Varying a nanobody against a Heliorestis helix-turn-helix regulator

A histidine is the only aromatic residue at this site on a helix-turn-helix transcriptional regulator from Heliorestis. It shares the surface with leucines, a methionine, glutamates and several loop arginines. The binder is a nanobody, numbered sequentially along its chain rather than by an antibody scheme. All structures and outcomes here come from a prediction model, not from measurement, and real binding may differ.

Target: MVNIASRVRDIRINKGIKQADIAEKMGLRHATYNRLETGARRLRAEHIPLIAEALGVTMAQLFGENTVESEETNKS

Starting nanobody: QVQLVEYGGGSVQAGGYLRLSCVASGSISSIVVMGWYRQAPGKERELVASINLFDDTDYADSVKGRFTISRDNAKNTVYLQMNSLKPEDTAVYYCAARRFGSPGYDYWGQGTQVTVSS

Predicted structure:
């Protein structure tokens, strides 16, 4: 079910974060980051914690399903 | 607190080769880019090569095809293989590292001299 690249993209878009901002934080070319989000370039497990930090989410939120959606729904 | 230590500098004849290494220690988990800069006497420091977490590399035009940057994550070490050396490559070579979220290189080594004689 969870495609991590799609999950990363969805979280980024929902938070209003630009691809360029994440790429800059991680020291990547914008195009390289784009390929990570589309799945054209493989995300490596050792790099995922930095992606989670750049998105402002925990690893549980990145791999989990309901926390981001539930938090957004319940936020006053 | 990141410390960078360069190894492998020295003197070599034109056409020769050298391999530099840069060992990183300390709080290295936040390092996202490592690279090599050089500064020749009377010149500004310039980027030679860089490598990121996904092994994307960048090279100065003057070294493309002659120099190769690589990384060994198990040893926290970045290498610069320098082939077909020219007198114009004579400089102090510095290792540099860039942290997550930083706009530039935050950590620098002490530098190692490379001298290429004609």
């Amino acid at each position: 079910m969870v495609n991590i690249a799609s999950r990363v993209r969805d979280i980024r878009i929902n938070k209003g974060i630009k691809q360029a901002d994440i790429a800059e934080k991680m020291g990547l070319r914008h195009a390289t980051y784009n390929r990570l989000e589309t799945g054209a370039r493989r995300l490596r497990a050792e790099h995922i914690p930095l992606i989670a930090e750049a998105l402002g989410v925990t690893m549980a939120q990145l791999f989990g399903e309901n926390t981001v959606e539930s938090e957004e729904t319940n936020k006053s | 607190q990141v410390q960078l230590v360069e190894y492998g500098g020295g003197s070599v004849q034109a056409g020769g080769y050298l391999r530099l290494s840069c060992v990183a220690s300390g709080s290295i988990s936040s390092i996202v880019v490592m690279g090599w800069y050089r500064q020749a006497p009377g010149k500004e420091r310039e980027l030679v090569a860089s490598i990121n977490l996904f092994d994307d590399t960048d090279y100065a035009d003057s070294v493309k095809g002659r120099f190769t940057i690589s990384r060994d994550n198990a040893k926290n070490t970045v290498y610069l293989q320098m082939n077909s050396l020219k007198p114009e490559d004579t400089a102090v070579y510095y290792c540099a590292a860039r942290r997550f979220g930083s706009p530039g290189y935050d950590y620098w080594g002490q530098g190692t001299q490379v001298t290429v004689s004609s």

In the starting model, the nanobody's CDR1 rests on the target's Met26 and Gly27, CDR2 runs from Leu28 and Arg29 across to Arg41 and His47, and CDR3 lies by Glu24, Lys25 and the helix carrying Leu50. Every substitution is in the nanobody, and each mutant is built on and compared with the current lead, initially the starting design.

The first mutant, Asp56→Ile + Phe100→Met, is predicted to impair binding severely. In the lead, Asp56 of CDR2 hydrogen bonds to the target's Thr32 and forms a salt bridge with its Arg41, while Phe100 of CDR3 covers the target's Lys25, Met26, Leu50, Glu53 and Ala54. The mutant cannot be docked reliably, and the two substitutions cannot be judged separately here.

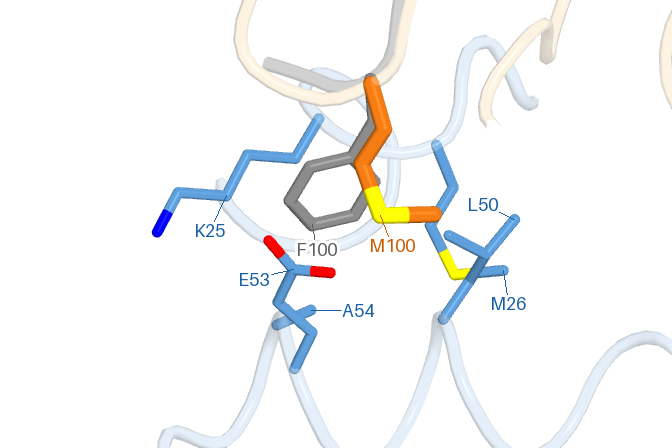
Phe100→Met laid onto the earlier pose beside Lys25, Met26, Leu50, Glu53 and Ala54, with the old side chain gray, the new one orange and target residues blue. The close-ups each come from a single predicted structure, whose polar contacts are dashed; some don't hold up in repeat predictions, and the text doesn't count them.

With Asp56→Gly alone, predicted affinity falls sharply, and again no dependable pose emerges. Glycine has no side chain to offer the target's Thr32 or Arg41, and it makes the backbone more flexible. The loss of those polar links is a likely cause.

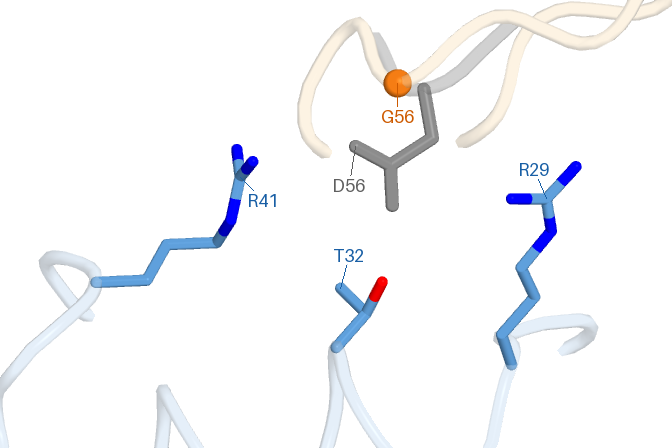
Asp56→Gly with the target's Arg29, Thr32 and Arg41.

Val33→Lys reduces predicted binding. This CDR1 valine lies against the target's Gly27, where the surface is essentially bare backbone. The mutant's placement is uncertain, but a long, charged side chain plausibly finds little there to compensate for shedding its water.

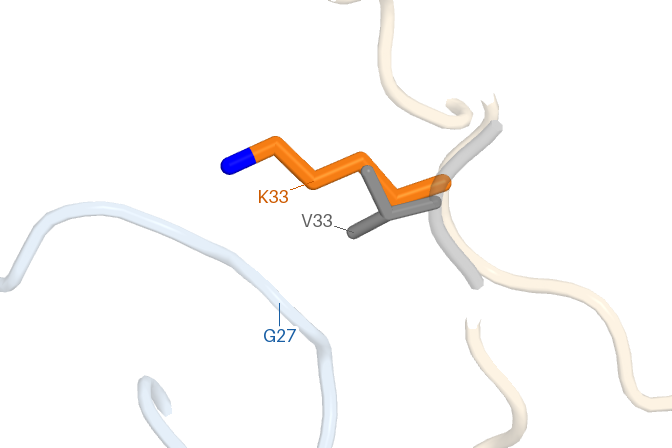
Val33→Lys with the target's Gly27.

Val32→Ile is far inferior by the score. The CDR1 valine sits against the target's Met26, and isoleucine adds only one carbon, yet the model no longer settles on a binding position. This suggests a close fit with little spare room.

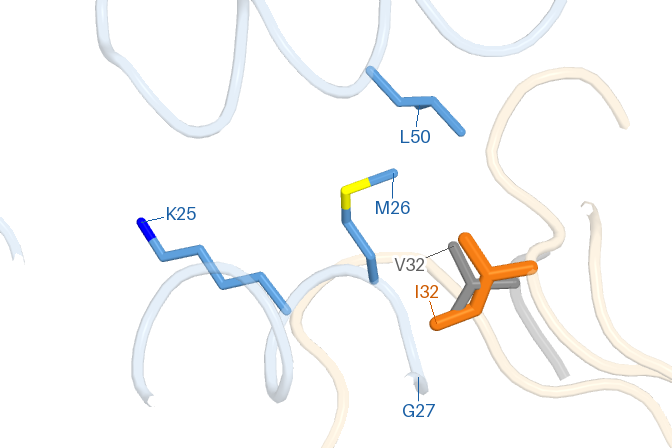
Val32→Ile with the target's Lys25, Met26, Gly27 and Leu50.

Ser30→Arg is predicted to improve binding. The CDR1 serine has no lasting contact with the target, whereas arginine is long enough to form a salt bridge with the target's Glu53. The gain probably comes from adding a complementary charge without giving up an existing contact. This mutant becomes the current lead.

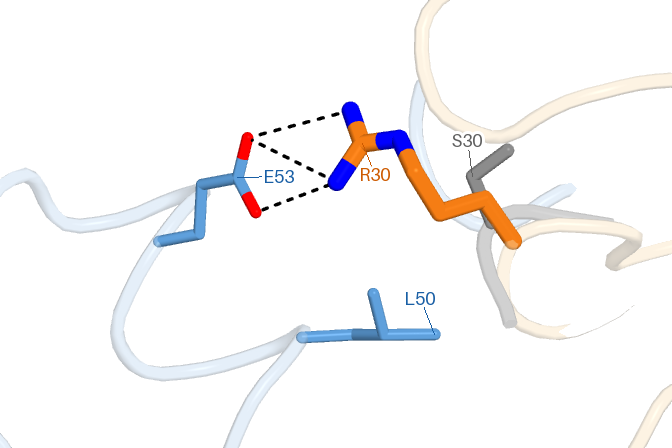
Ser30→Arg with the target's Leu50 and Glu53.

Pro103→Arg leaves predicted binding essentially unchanged. Here too a residue without a regular partner, this time in CDR3, gains a salt bridge, to the target's Glu24. The contacts do not explain why it brings no benefit, although exposed ion pairs often yield little in competition with water. The lead keeps its proline.

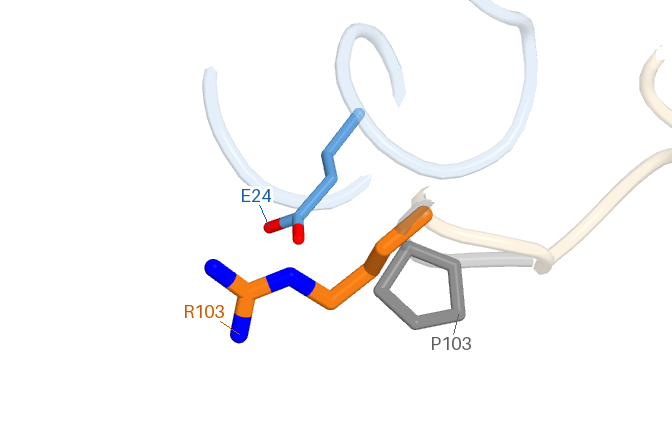
Pro103→Arg with the target's Glu24.

Predicted affinity falls with Val32→Thr + Leu53→Ile. The new threonine still touches the target's Met26, and the isoleucine in CDR2 keeps leucine's packing and backbone hydrogen bond with the target's His47. The partners are the same, so the cause is not evident. Threonine does put a hydroxyl into a nonpolar contact, but this pair alone cannot show which substitution matters.

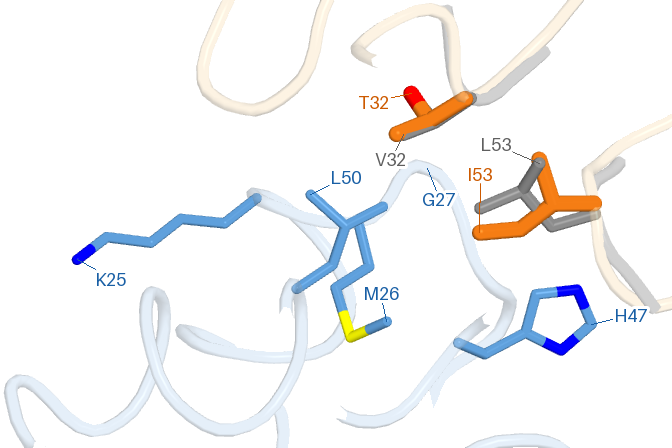
Val32→Thr + Leu53→Ile with the target's Lys25, Met26, Gly27, His47 and Leu50.

Leu53→Phe is inferior by the score. The ring spreads over the target's Met26, Leu28 and Leu50 as well as His47, but the backbone hydrogen bond to His47 disappears. The bulkier residue may push the loop out of its preferred position, so touching more of the target need not mean fitting it better.

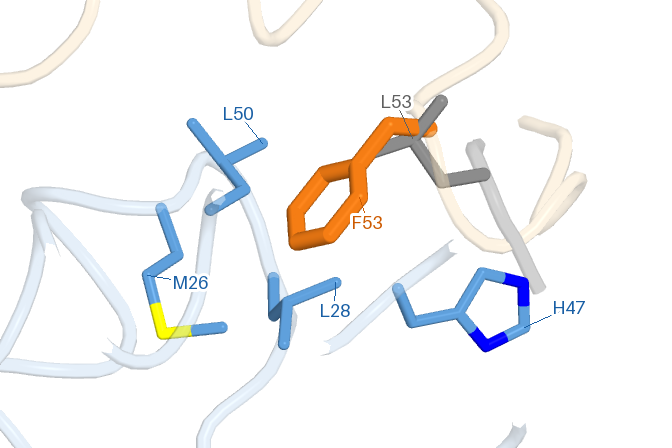
Leu53→Phe with the target's Met26, Leu28, His47 and Leu50.

For Asp56→Pro + Ser102→Thr, predicted binding is reduced. Proline leans on the target's Leu28 and gives up the aspartate's links to Thr32 and Arg41. In CDR3, threonine loses the serine's faint contact with the target's Glu24. The nanobody's Asn52 gains hydrogen bonds to the backbone of the target's Met26 and Gly27, apparently without making up the difference. The result agrees with the other Asp56 mutants, though position 102 may contribute.

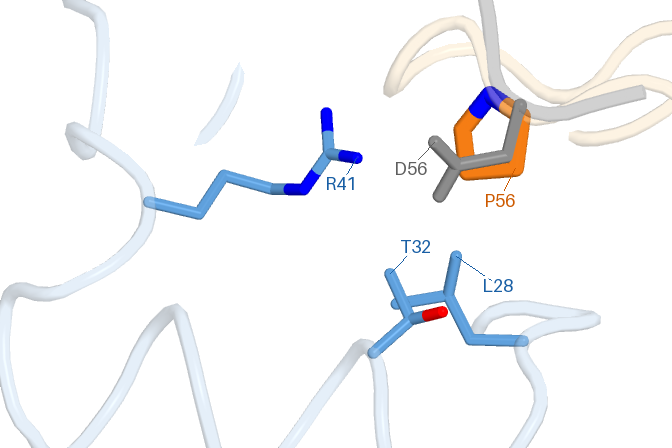
Asp56→Pro with the target's Leu28, Thr32 and Arg41.

Val33→Ile makes no appreciable difference to predicted affinity. Isoleucine rests on the target's Gly27 just as valine does. Taken with the lysine mutant, this suggests that a branched, nonpolar residue suits the spot and that an extra carbon has nothing more to reach. Valine stays.

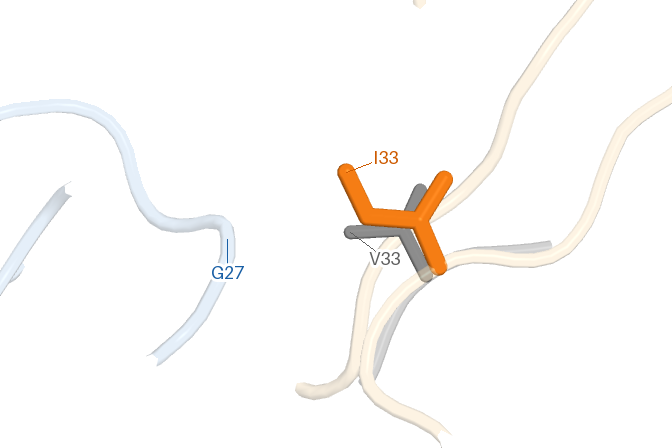
Val33→Ile with the target's Gly27.

Arg98→Tyr is predicted to impair binding. Like the CDR3 arginine, tyrosine hydrogen bonds to the backbone of the target's Glu24, and it adds packing against Gly27. These contacts give no reason for a decline. One possibility is that the positive charge is useful near the acidic Glu24.

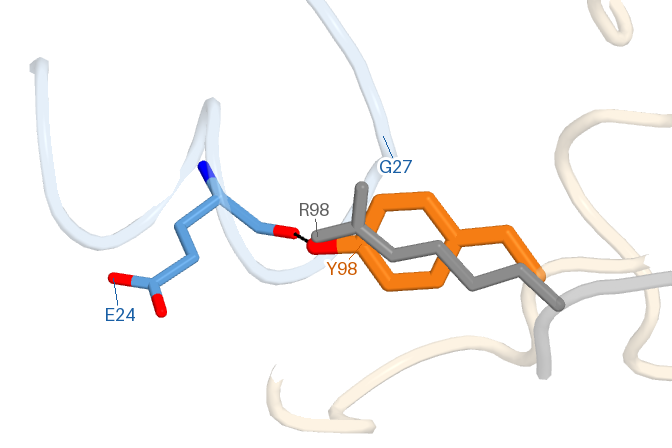
Arg98→Tyr with the target's Glu24 and Gly27.

Asp56→Ile, now on its own, lowers predicted affinity. Isoleucine only grazes the target's Thr32 and Arg41, replacing neither the hydrogen bond nor the salt bridge. The nanobody's Phe54 also loses its backbone hydrogen bond to Arg41, so the aspartate seems to help hold the neighboring stretch of CDR2 in place.

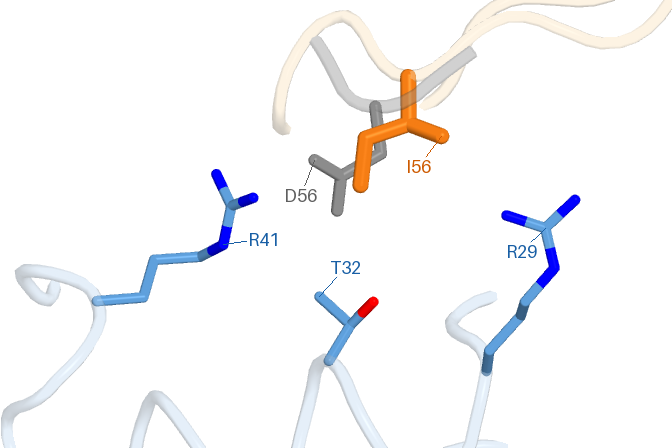
Asp56→Ile with the target's Arg29, Thr32 and Arg41.

With Leu53→Ile alone, predicted binding is about the same, and the lead retains leucine. Both packing and the backbone hydrogen bond with the target's His47 survive. Since this substitution is neutral in the same background, Val32→Thr is the likely source of the loss in the earlier pair.

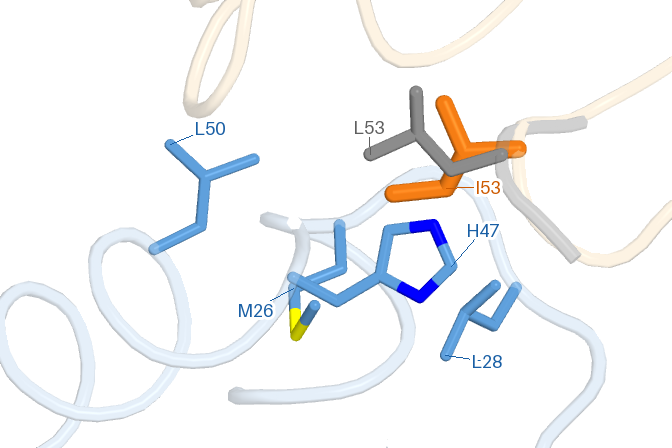
Leu53→Ile with the target's Met26, Leu28, His47 and Leu50.

Val32→Asp causes a steep drop in predicted affinity. A carboxylate replaces the nonpolar group against the target's Met26, and the model finds no convincing arrangement of the complex. Larger, polar and charged replacements have now all fared poorly, which suggests that this position needs both valine's size and its hydrophobic character.

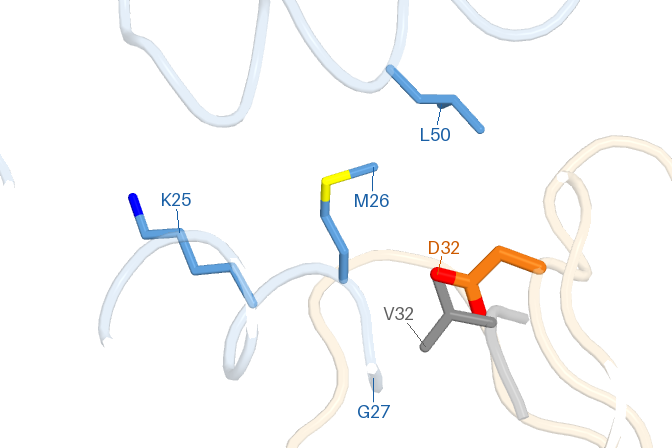
Val32→Asp with the target's Lys25, Met26, Gly27 and Leu50.

Phe54→Leu greatly improves predicted binding. The CDR2 phenylalanine contacts the target's Leu28, Leu36 and His47, with a backbone hydrogen bond to Arg41. Leucine lets go of His47 but keeps the rest, adding packing against Arg41 and a backbone hydrogen bond to Arg44. Next door, the nanobody's Leu53 now reaches the target's Met26. CDR2 appears to seat better against the arginine-rich loop, and this mutant becomes the current lead.

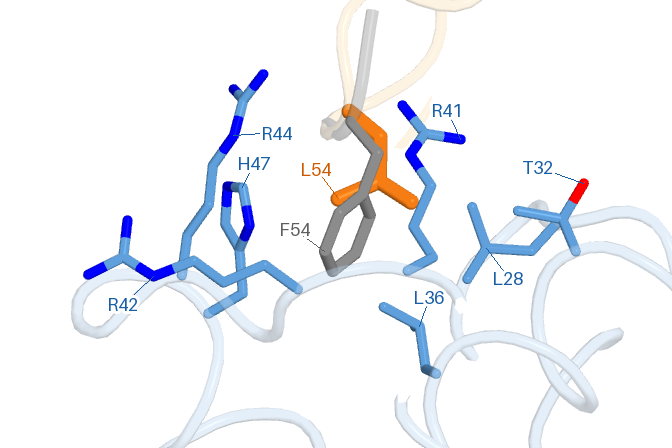
Phe54→Leu with the target's Leu28, Thr32, Leu36, Arg41, Arg42, Arg44 and His47.

Predicted affinity rises with Leu54→Tyr + Arg99→Leu. Tyrosine keeps leucine's packing partners, extends to the target's Thr32, Arg44 and His47, and retains the backbone hydrogen bond to Arg41. It also hydrogen bonds to His47 and to the backbone of Arg44, polar partners that a hydroxyl can serve and a plain phenyl ring cannot. In CDR3, position 99 only brushes the target's Lys25 before and after.

The surroundings shift too. The nanobody's Asn52 bonds to the backbone of the target's Gly27, and Asp56 rests on the target's Arg29 and firms up its hydrogen bond to Thr32. The nanobody's Leu53 loses its Met26 contact and its backbone bond to His47. The contacts point to tyrosine, but neither substitution is tested alone, and both pass into the current lead.

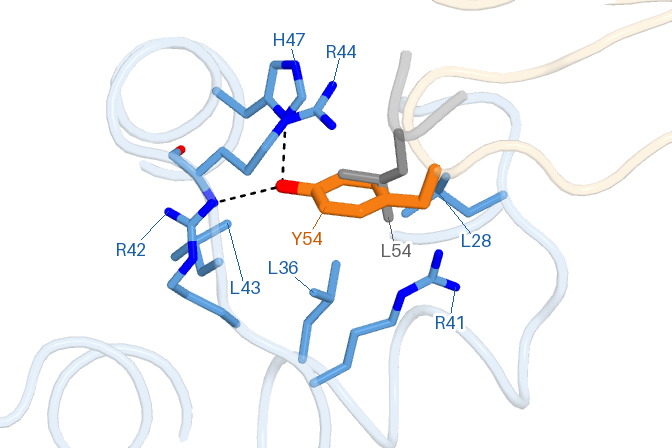
Leu54→Tyr with the target's Leu28, Leu36, Arg41, Arg42, Leu43, Arg44 and His47.

Phe100→Met is level with the lead by the score. Methionine covers the same target residues as the ring: Lys25, Met26, Leu50, Glu53 and Ala54. A long nonpolar side chain therefore seems sufficient, aromatic or not. This also hints that Asp56→Ile drove the first mutant's decline, although the background has since changed. Phenylalanine is kept.

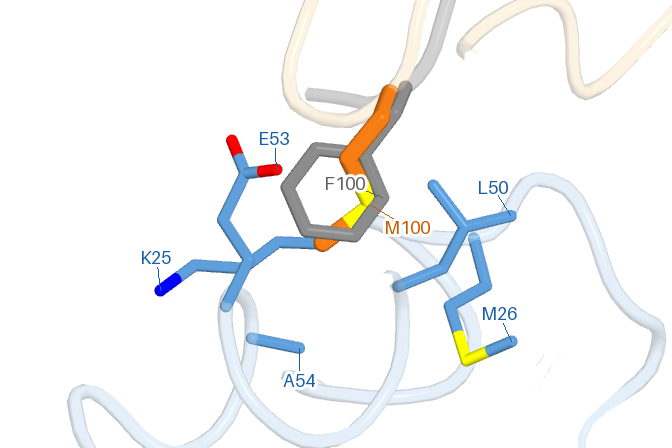
Phe100→Met with the target's Lys25, Met26, Leu50, Glu53 and Ala54.

Under Gly101→Met, predicted binding holds steady. This CDR3 position makes a backbone-to-backbone hydrogen bond with the target's Lys25, which methionine preserves while laying its side chain against the same lysine. The main chain appears to provide the useful interaction, and glycine remains in the lead.

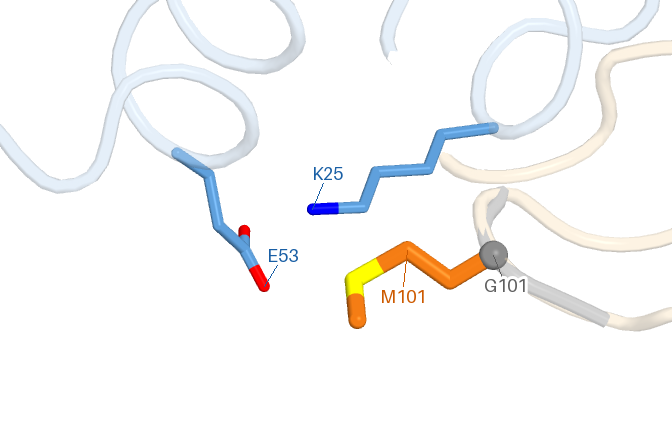
Gly101→Met with the target's Lys25 and Glu53.

Tyr54→Trp + Phe100→Val strongly reduces predicted binding. Tryptophan reaches the target's Met26 and keeps the backbone bond to Arg41, but loses the packing on Arg44 and tyrosine's hydrogen bonds to His47 and the Arg44 backbone. The shorter valine touches only the target's Leu50 and Glu53, leaving Lys25, Met26 and Ala54 uncovered. The nanobody's Asn52 also slips off the target's Leu28. Either substitution, or both, could account for the decline.

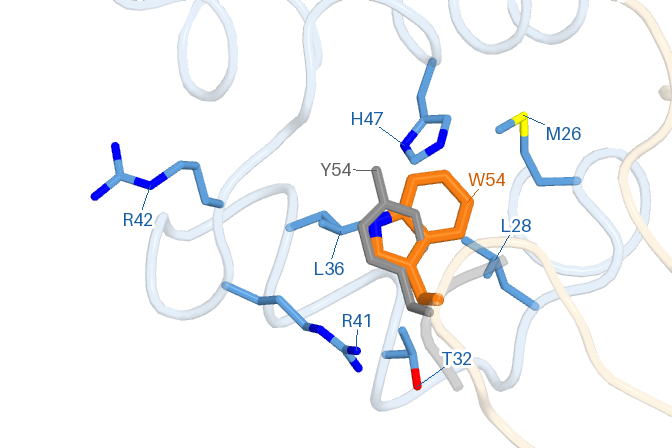
Tyr54→Trp with the target's Met26, Leu28, Thr32, Leu36, Arg41, Arg42 and His47.

The best design overall is the starting nanobody with Ser30→Arg + Phe54→Tyr + Arg99→Leu. Its predicted binding is much better than at the start, and its interface is modelled with confidence.

Final nanobody: QVQLVEYGGGSVQAGGYLRLSCVASGSISRIVVMGWYRQAPGKERELVASINLYDDTDYADSVKGRFTISRDNAKNTVYLQMNSLKPEDTAVYYCAARLFGSPGYDYWGQGTQVTVSS

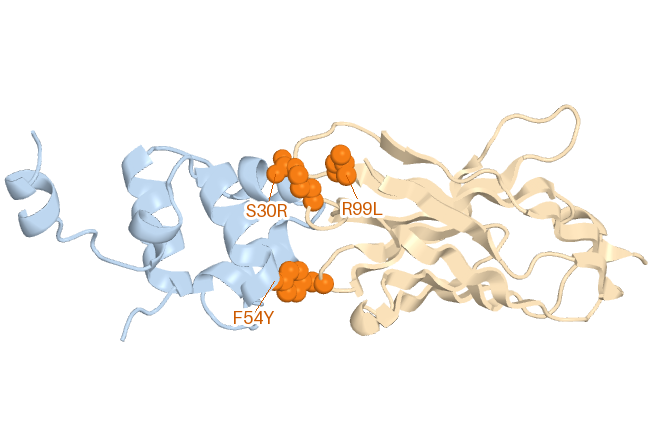
The final complex, with the target pale blue, the nanobody pale orange and the side chains that differ from the start as orange spheres.

The predictions favor a binder whose CDR2 fills the space among the target's Leu28, Leu36, Arg41, Arg44 and His47 while hydrogen bonding to the arginine-rich loop. At nanobody position 54, leucine does this much better than phenylalanine, and tyrosine, tested together with Leu99, does best. Position 53 suits leucine or isoleucine against His47. Position 56 prefers aspartate to every replacement tried; in the final model it holds the target's Thr32 and Arg29, though its initial salt bridge to Arg41 is no longer seen. The nanobody's Thr57 and Asp58, never varied, also engage Arg29.

Around the target's Met26 and Gly27, the favored nanobody residues are nonpolar and closely sized: valine at 32, valine or isoleucine at 33, and phenylalanine or methionine at 100. Arginine is preferred at 30, where it pairs with the target's Glu53, and at 98, beside the Glu24 backbone, while position 101 contributes through its main chain.

The predictions argue against replacing Val32 or Asp56, placing lysine at 33 or phenylalanine at 53, and combining tryptophan at 54 with valine at 100. An added contact or salt bridge is not enough in itself to raise predicted affinity on this target.